Scientist: The starting design is a 63-residue minibinder against a Bacillales protein, the Protein NO VEIN C-terminal domain-containing protein, or possibly one domain of it. How does it sit?

Target: MPVNNRNLRKPDAFLMNEDTVNQAVASFLISKGFDCETPLTGRQHGVDVKAKKNNVSIYVESKGSRKNSAADDEVFDQGQLVNHMAKQIYTLMKYEAANSEWDNIYILANPDIERIRIEYNKVKNTVQKLQFVCMWVQSDNTVIVENPKSMDNLLFDLGIL

Starting design: QRDFIQEVWDAAIALLAFLLKNLGNDDDDDDDDDDDDGVDPEDIADAAKKFAERLQRRYERQQ

Colleague: Its two helices lie against a mostly helical surface, including the target's Ala86, Tyr90, Met93 and Leu130. An aspartate-rich loop joins them and reaches target lysines. All structures and binding effects here come from computer prediction, not laboratory measurement.

Scientist: The first round is F4Y/L15A/R54I. The binder's Phe4 touches target Gln131, Leu15 meets Thr126, Val127 and Leu130, and Arg54 forms a salt bridge with Glu96. Would ordering this give me a better binder?

Colleague: No, a worse one is predicted, with no reliable pose. Shrinking the leucine and losing the charge pair could both contribute.

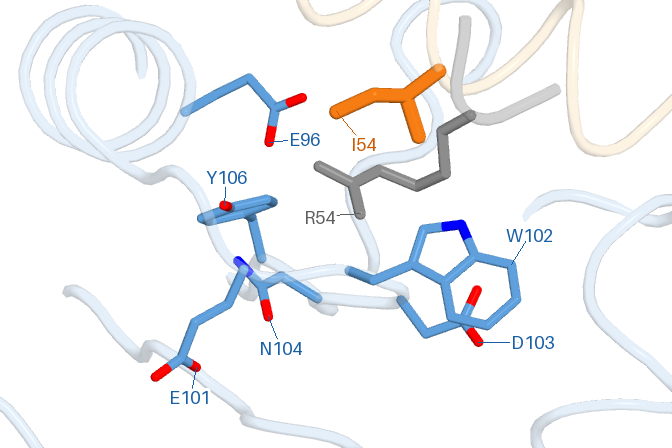
R54I laid onto the parent's pose near target Glu96 and Trp102, with the old side chain gray, the new one orange and target residues blue. Each close-up shows one of several predicted models, with close polar atoms joined by dashes; the text counts only contacts that most of the models share.

Scientist: Does L19G/I44A disrupt association? Leu19 rests on the target's Ala86, Ile89 and Tyr90, and Ile44 on Tyr90 and Met93.

Colleague: Yes, predicted association suffers, and the placement becomes uncertain. Both substitutions remove hydrophobic bulk around target Tyr90, and glycine may also loosen the helix.

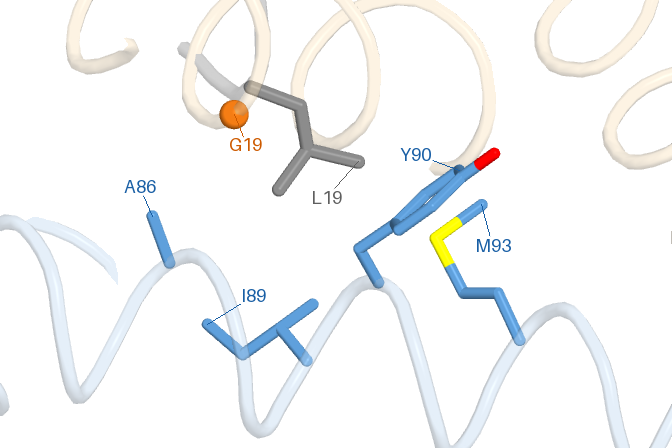
L19G beside target Ala86, Ile89, Tyr90 and Met93.

Scientist: What would you expect A12M/L19W to do to binding strength? Ala12 only grazes target Met93 and Leu130, and Leu19 sits as before.

Colleague: Probably weaken it, and the model finds no convincing arrangement. The larger side chains may not fit between the helices.

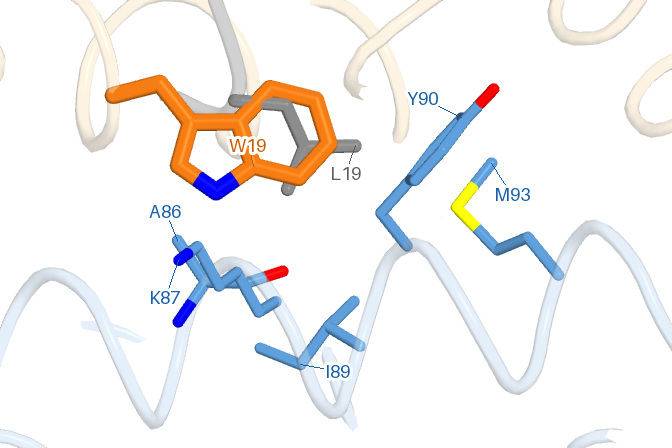
L19W beside target Ala86, Ile89 and Tyr90.

Scientist: With V39W/R54N, is the complex more or less stable? Val39 leans on target Tyr90, and Arg54 pairs with Glu96.

Colleague: Less stable in the prediction, without a clear binding mode. Asparagine cannot keep the salt bridge, and tryptophan may crowd the tyrosine.

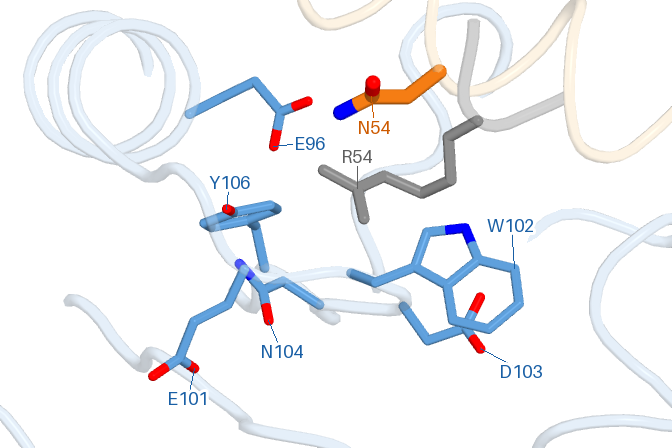
R54N laid onto the parent's pose near target Glu96 and Trp102.

Scientist: Is D33W/D40L a gain, a loss or neutral? Asp33 has no steady partner, while Asp40's backbone hydrogen-bonds to target Tyr90.

Colleague: A predicted loss, with the pose in doubt. The contacts don't explain it, since leucine keeps that backbone group.

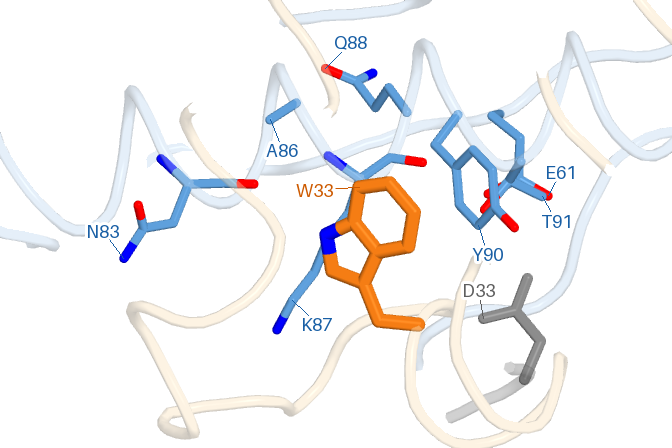
D33W laid onto the parent's pose near target Lys87 and Tyr90.

Scientist: Would D30Q/K50R make a better binder? Asp30 touches target Lys67. Lys50 lies against Glu96 and Ala97, hydrogen-bonding to the latter's backbone.

Colleague: No, it is computed to be worse and cannot be placed reliably. Arginine keeps the charge, so its shape or the lost acid near target Lys67 might matter.

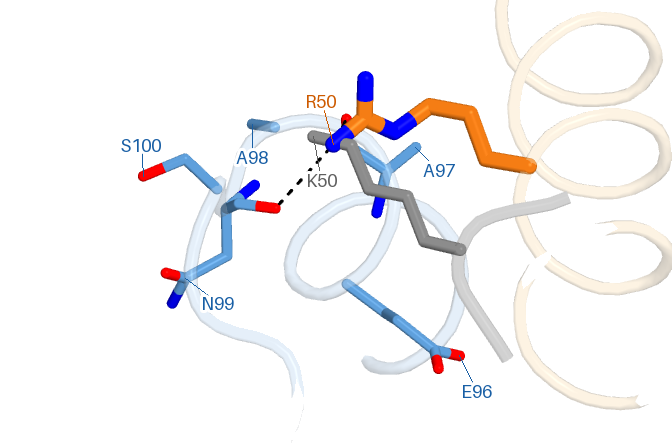
K50R beside target Glu96 and Ala97.

Scientist: Does L23N/R54H disrupt association? Leu23 covers target Ala86, Lys87 and Tyr90, and Arg54 has its bridge to Glu96.

Colleague: Yes, in the model, which settles on no pose. Asparagine gives up hydrophobic cover, and the shorter, mostly neutral histidine is probably a poor replacement for arginine.

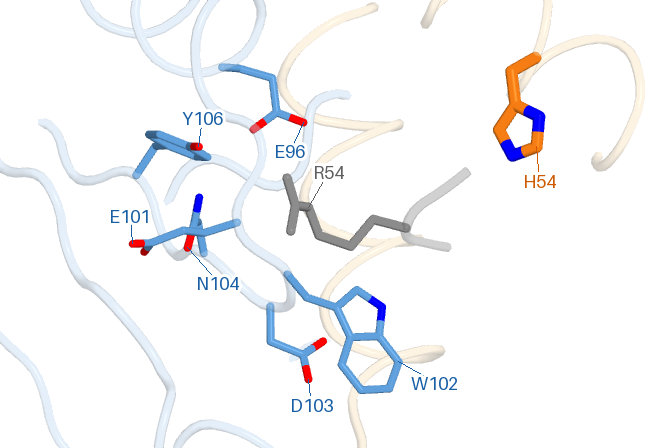
R54H laid onto the parent's pose near target Glu96 and Trp102.

Scientist: What should L15M/D36F do to binding strength? Leu15 meets target Thr126, Val127 and Leu130, while Asp36 just brushes Lys94.

Colleague: Probably strengthen it, by the prediction, so this becomes the parent. Met15 keeps those partners and adds target Ile89 and Met93. Phe36 settles against Lys87 and Tyr90, and binder Asn22 gains a backbone hydrogen bond to target Asn83. Better hydrophobic coverage is the likely reason, though either substitution could be responsible.

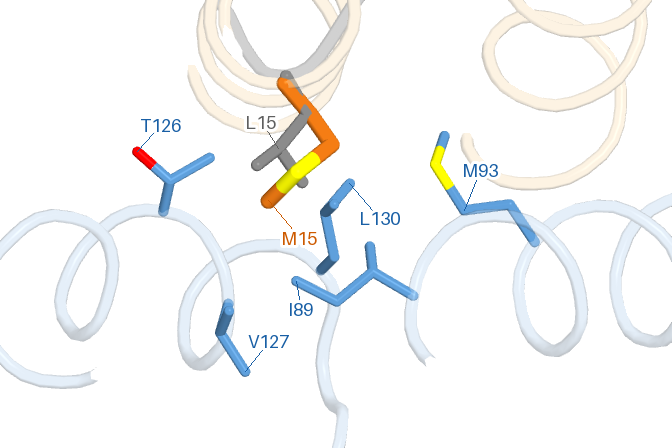
L15M among target Ile89, Met93, Thr126, Val127 and Leu130.

Scientist: Would L19Y/N22Y make that complex more or less stable? Leu19 still contacts target Ala86, Ile89 and Tyr90. Asn22 touches Val82 and has that bond to Asn83.

Colleague: Far less stable, as modelled, with no trustworthy pose. The rings may be too bulky against this target helix.

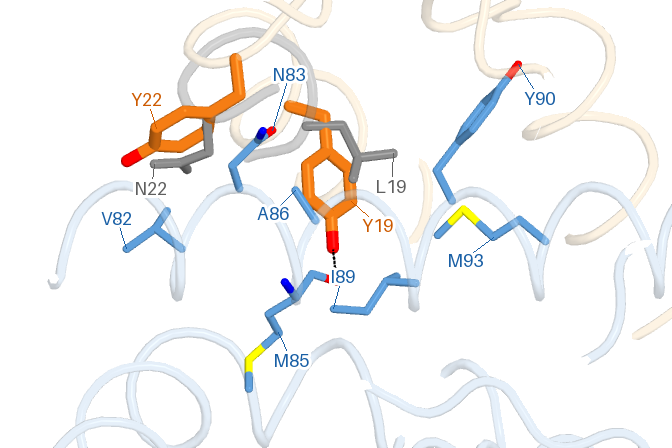
L19Y/N22Y along target Val82, Asn83, Ala86 and Tyr90.

Scientist: How would you label N22W/D31T/R54L? Asn22 is as just described, Asp31 hydrogen-bonds to target Ser69 and the Asn68 backbone, and Arg54 pairs with Glu96.

Colleague: A large predicted loss, and the docking is uncertain. It again puts a ring at binder position 22 and removes the charge at 54, and either could hurt.

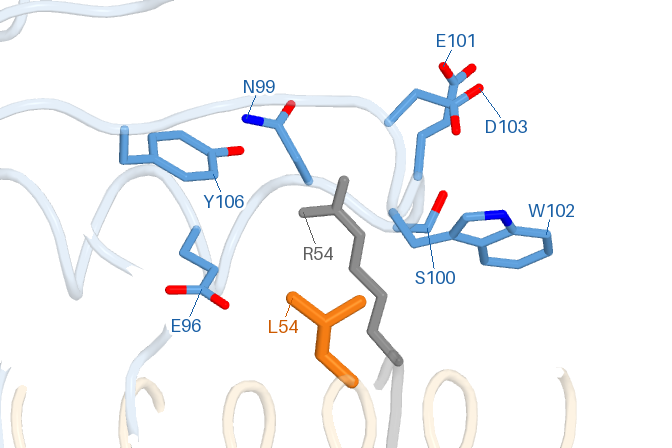
R54L near target Glu96, Asn99 and Trp102.

Scientist: Would ordering L23F/D32P/D43G get me a better binder? Leu23 contacts target Ala86 and Lys87, Asp32 hydrogen-bonds to Asn68, and Asp43 to Tyr90.

Colleague: No, a much worse one is expected, with no dependable placement. Proline and glycine remove hydrogen-bonding side chains and may reshape the backbone.

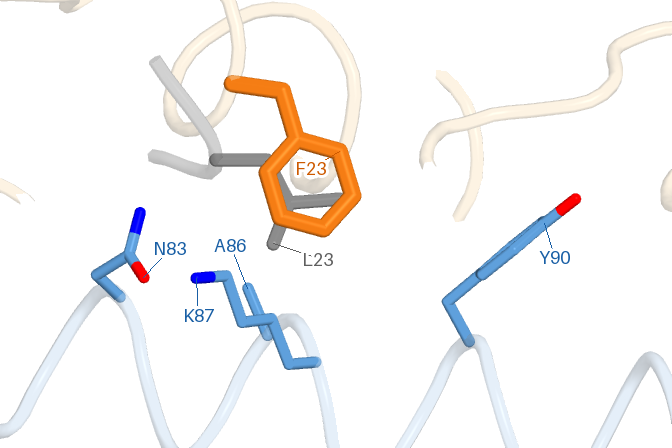
L23F beside target Ala86, Lys87 and Tyr90.

Scientist: Does M15H/F36E disrupt association? Met15 spans the target patch from Ile89 and Met93 to Leu130, and Phe36 lies on Lys87 and Tyr90.

Colleague: Yes, severely in the prediction, leaving no credible pose. Polar replacements presumably suit those hydrophobic contacts poorly.

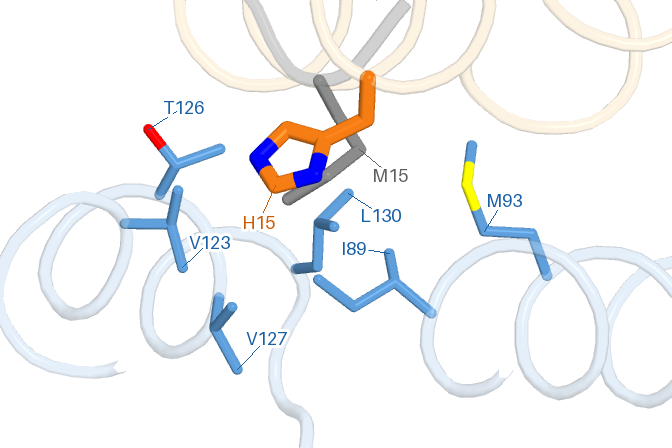
M15H among target Ile89, Met93, Val127 and Leu130.

Scientist: What do you expect of M15F/D32N? Met15 occupies that same patch, and Asp32 bonds to target Asn68.

Colleague: Much weaker predicted binding, and an unresolved pose. Asparagine can still hydrogen-bond, so I suspect the rigid ring fits less well than flexible methionine, but the lost charge could also matter.

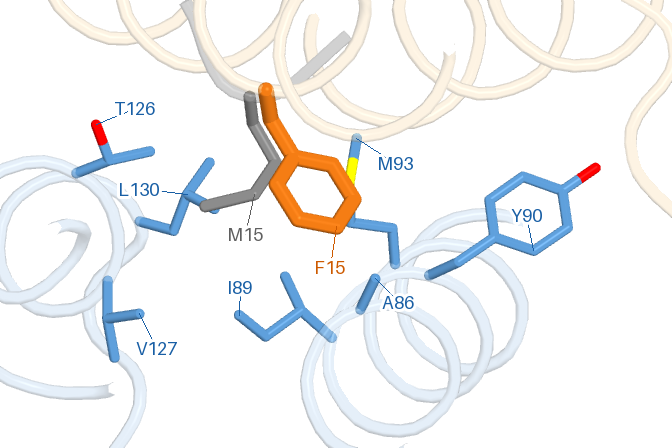
M15F among target Ile89, Met93, Thr126 and Leu130.

Scientist: With A11G/N22Q, is the complex more or less stable? Ala11 rests on target Lys129 and Leu130, and Asn22 contacts Val82 and Asn83.

Colleague: It is computed to be far more stable, making it the new parent. Gln22 keeps its contacts and reaches target Ala86, while Gly11 only skims the surface. The binder's Glu7 gains a salt bridge to target Lys129 and Phe4 meets Gln131, although Leu23 leaves Ala86 and Lys87, and Ile44 leaves Met93. Glutamine may supply reach without a ring's bulk, but its effect is not isolated.

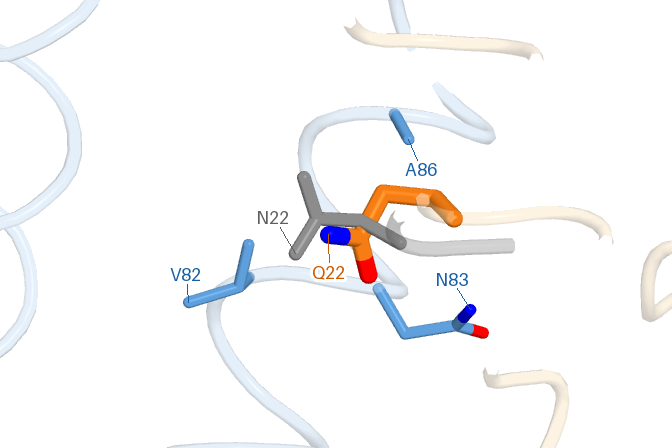
N22Q beside target Val82, Asn83 and Ala86.

Scientist: Is R54A/R58I a gain, a loss or neutral? Arg54 now pairs with target Glu96, touches Trp102 and hydrogen-bonds to the backbone of Glu96, Asn99 and Glu101. Arg58 bonds to the backbone of Trp102 and Asn104.

Colleague: A large computed loss, with no firm pose. Neither new side chain can donate hydrogen bonds, so that network probably collapses.

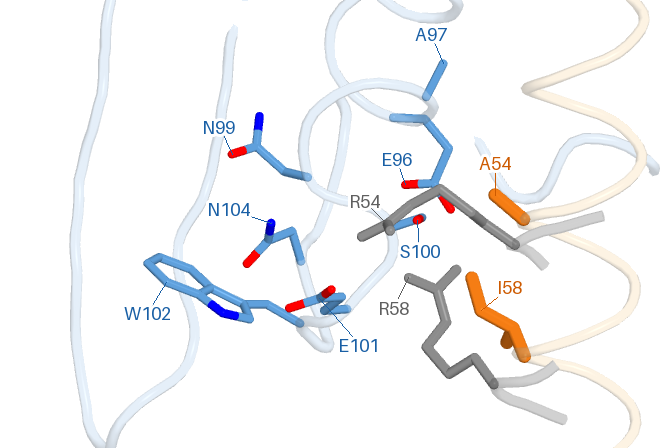
R54A/R58I near target Glu96, Asn99, Glu101, Trp102 and Asn104.

Scientist: Would A47V/R57E give me a better binder? Ala47 touches target Tyr90, and Arg57 lies on Trp102.

Colleague: No, a roughly equivalent one is predicted, so the parent stays. Val47 adds target Met93 and Lys94, and Glu57 still lies on Trp102. The binder's loop gains contacts, but its Ala14 loses target Thr126 and its Phe51 loses Tyr106. These shifts may cancel.

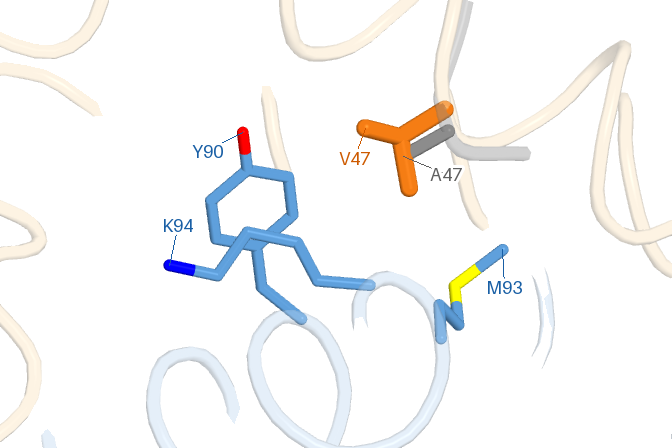
A47V beside target Tyr90, Met93 and Lys94.

Scientist: Does G11A/D30P/A47V disrupt association? Gly11 skims target Thr126, Lys129 and Leu130, Asp30 touches Gln80 and hydrogen-bonds to His84, and Ala47 meets Tyr90.

Colleague: No, predicted association improves, and all three are carried forward. Ala11 rests against the residues glycine skimmed, and Val47 again adds target Met93 and Lys94. Pro30 hardly touches the target, but binder Asp29 now pairs with target Lys67, and both Asp29 and Asp32 bond to Gln80. The Glu7 salt bridge goes, as do Ala14's contact with target Thr126 and Met15's with Val127. Fuller packing and a rearranged loop may outweigh those losses.

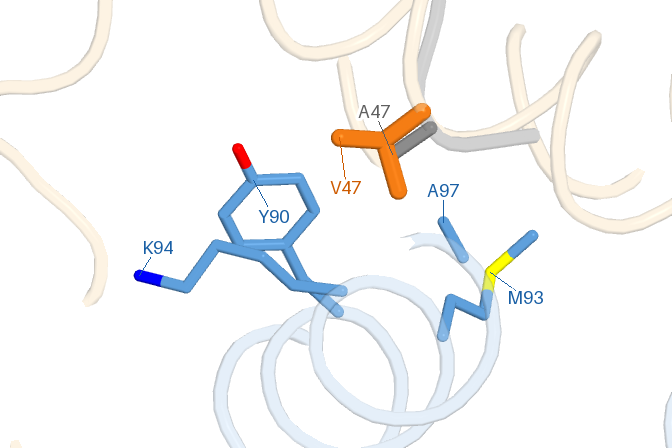
A47V near target Tyr90, Met93, Lys94 and Ala97.

Scientist: What would K21Y/F51Y do to binding strength? Lys21 has no lasting contact, while Phe51 nestles among target Met93, Glu96, Leu130 and Phe132.

Colleague: Probably weaken it greatly, and the model offers no secure pose. Burying a hydroxyl in that largely nonpolar site could be costly, though Tyr21 may contribute.

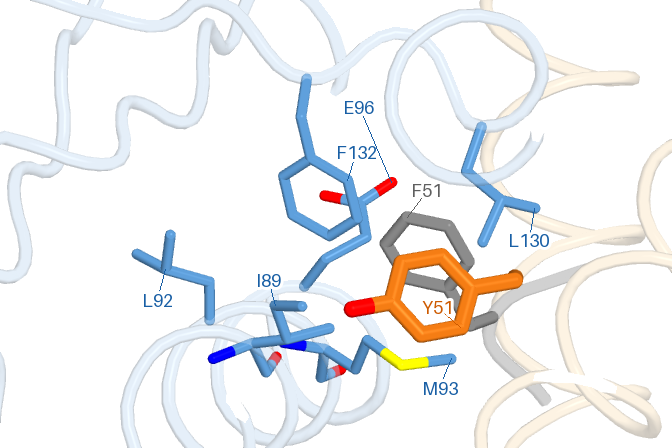
F51Y laid onto the parent's pose near target Met93, Leu130 and Phe132.

Scientist: Which design is best overall?

Colleague: The one carrying L15M/N22Q/D30P/D36F/A47V relative to the start. Its predicted binding is far better, and its interface is modelled with confidence.

Final design: QRDFIQEVWDAAIAMLAFLLKQLGNDDDDPDDDDDFDGVDPEDIADVAKKFAERLQRRYERQQ

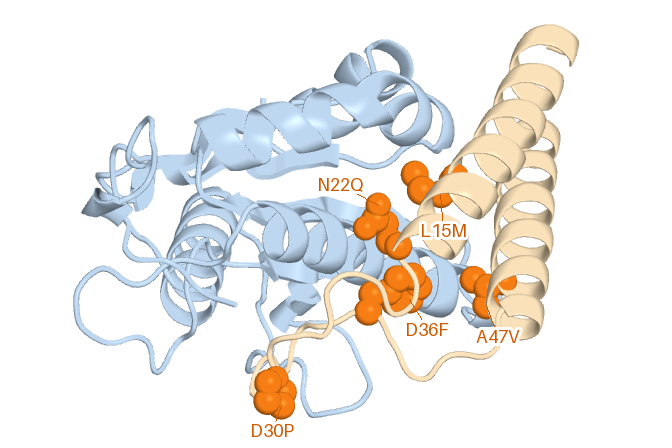
The whole final complex, with the target pale blue, the binder pale orange and side chains that differ from the start as orange spheres.

Scientist: So what does this target want from a binder?

Colleague: The predictions favor hydrophobic cover over the target's Ala86, Ile89, Tyr90, Met93 and Leu130. The binder supplies it with flexible Met15, aliphatic Leu19, Ile44 and Val47, and aromatic Phe18, Phe36 and Phe51, alongside small Ala11. At the edges, they favor the binder's Gln22 by target Val82 and Asn83, loop aspartates facing Lys63, Lys67 and Gln80, and Arg54 and Arg58 engaging Glu96 and the backbone around Trp102.

They argue against rings at binder positions 15, 19 and 22, shrinking 15 or 19, polar groups at 15, 36 or 51, and replacing Arg54. Since every round combines substitutions, each of these preferences remains an inference.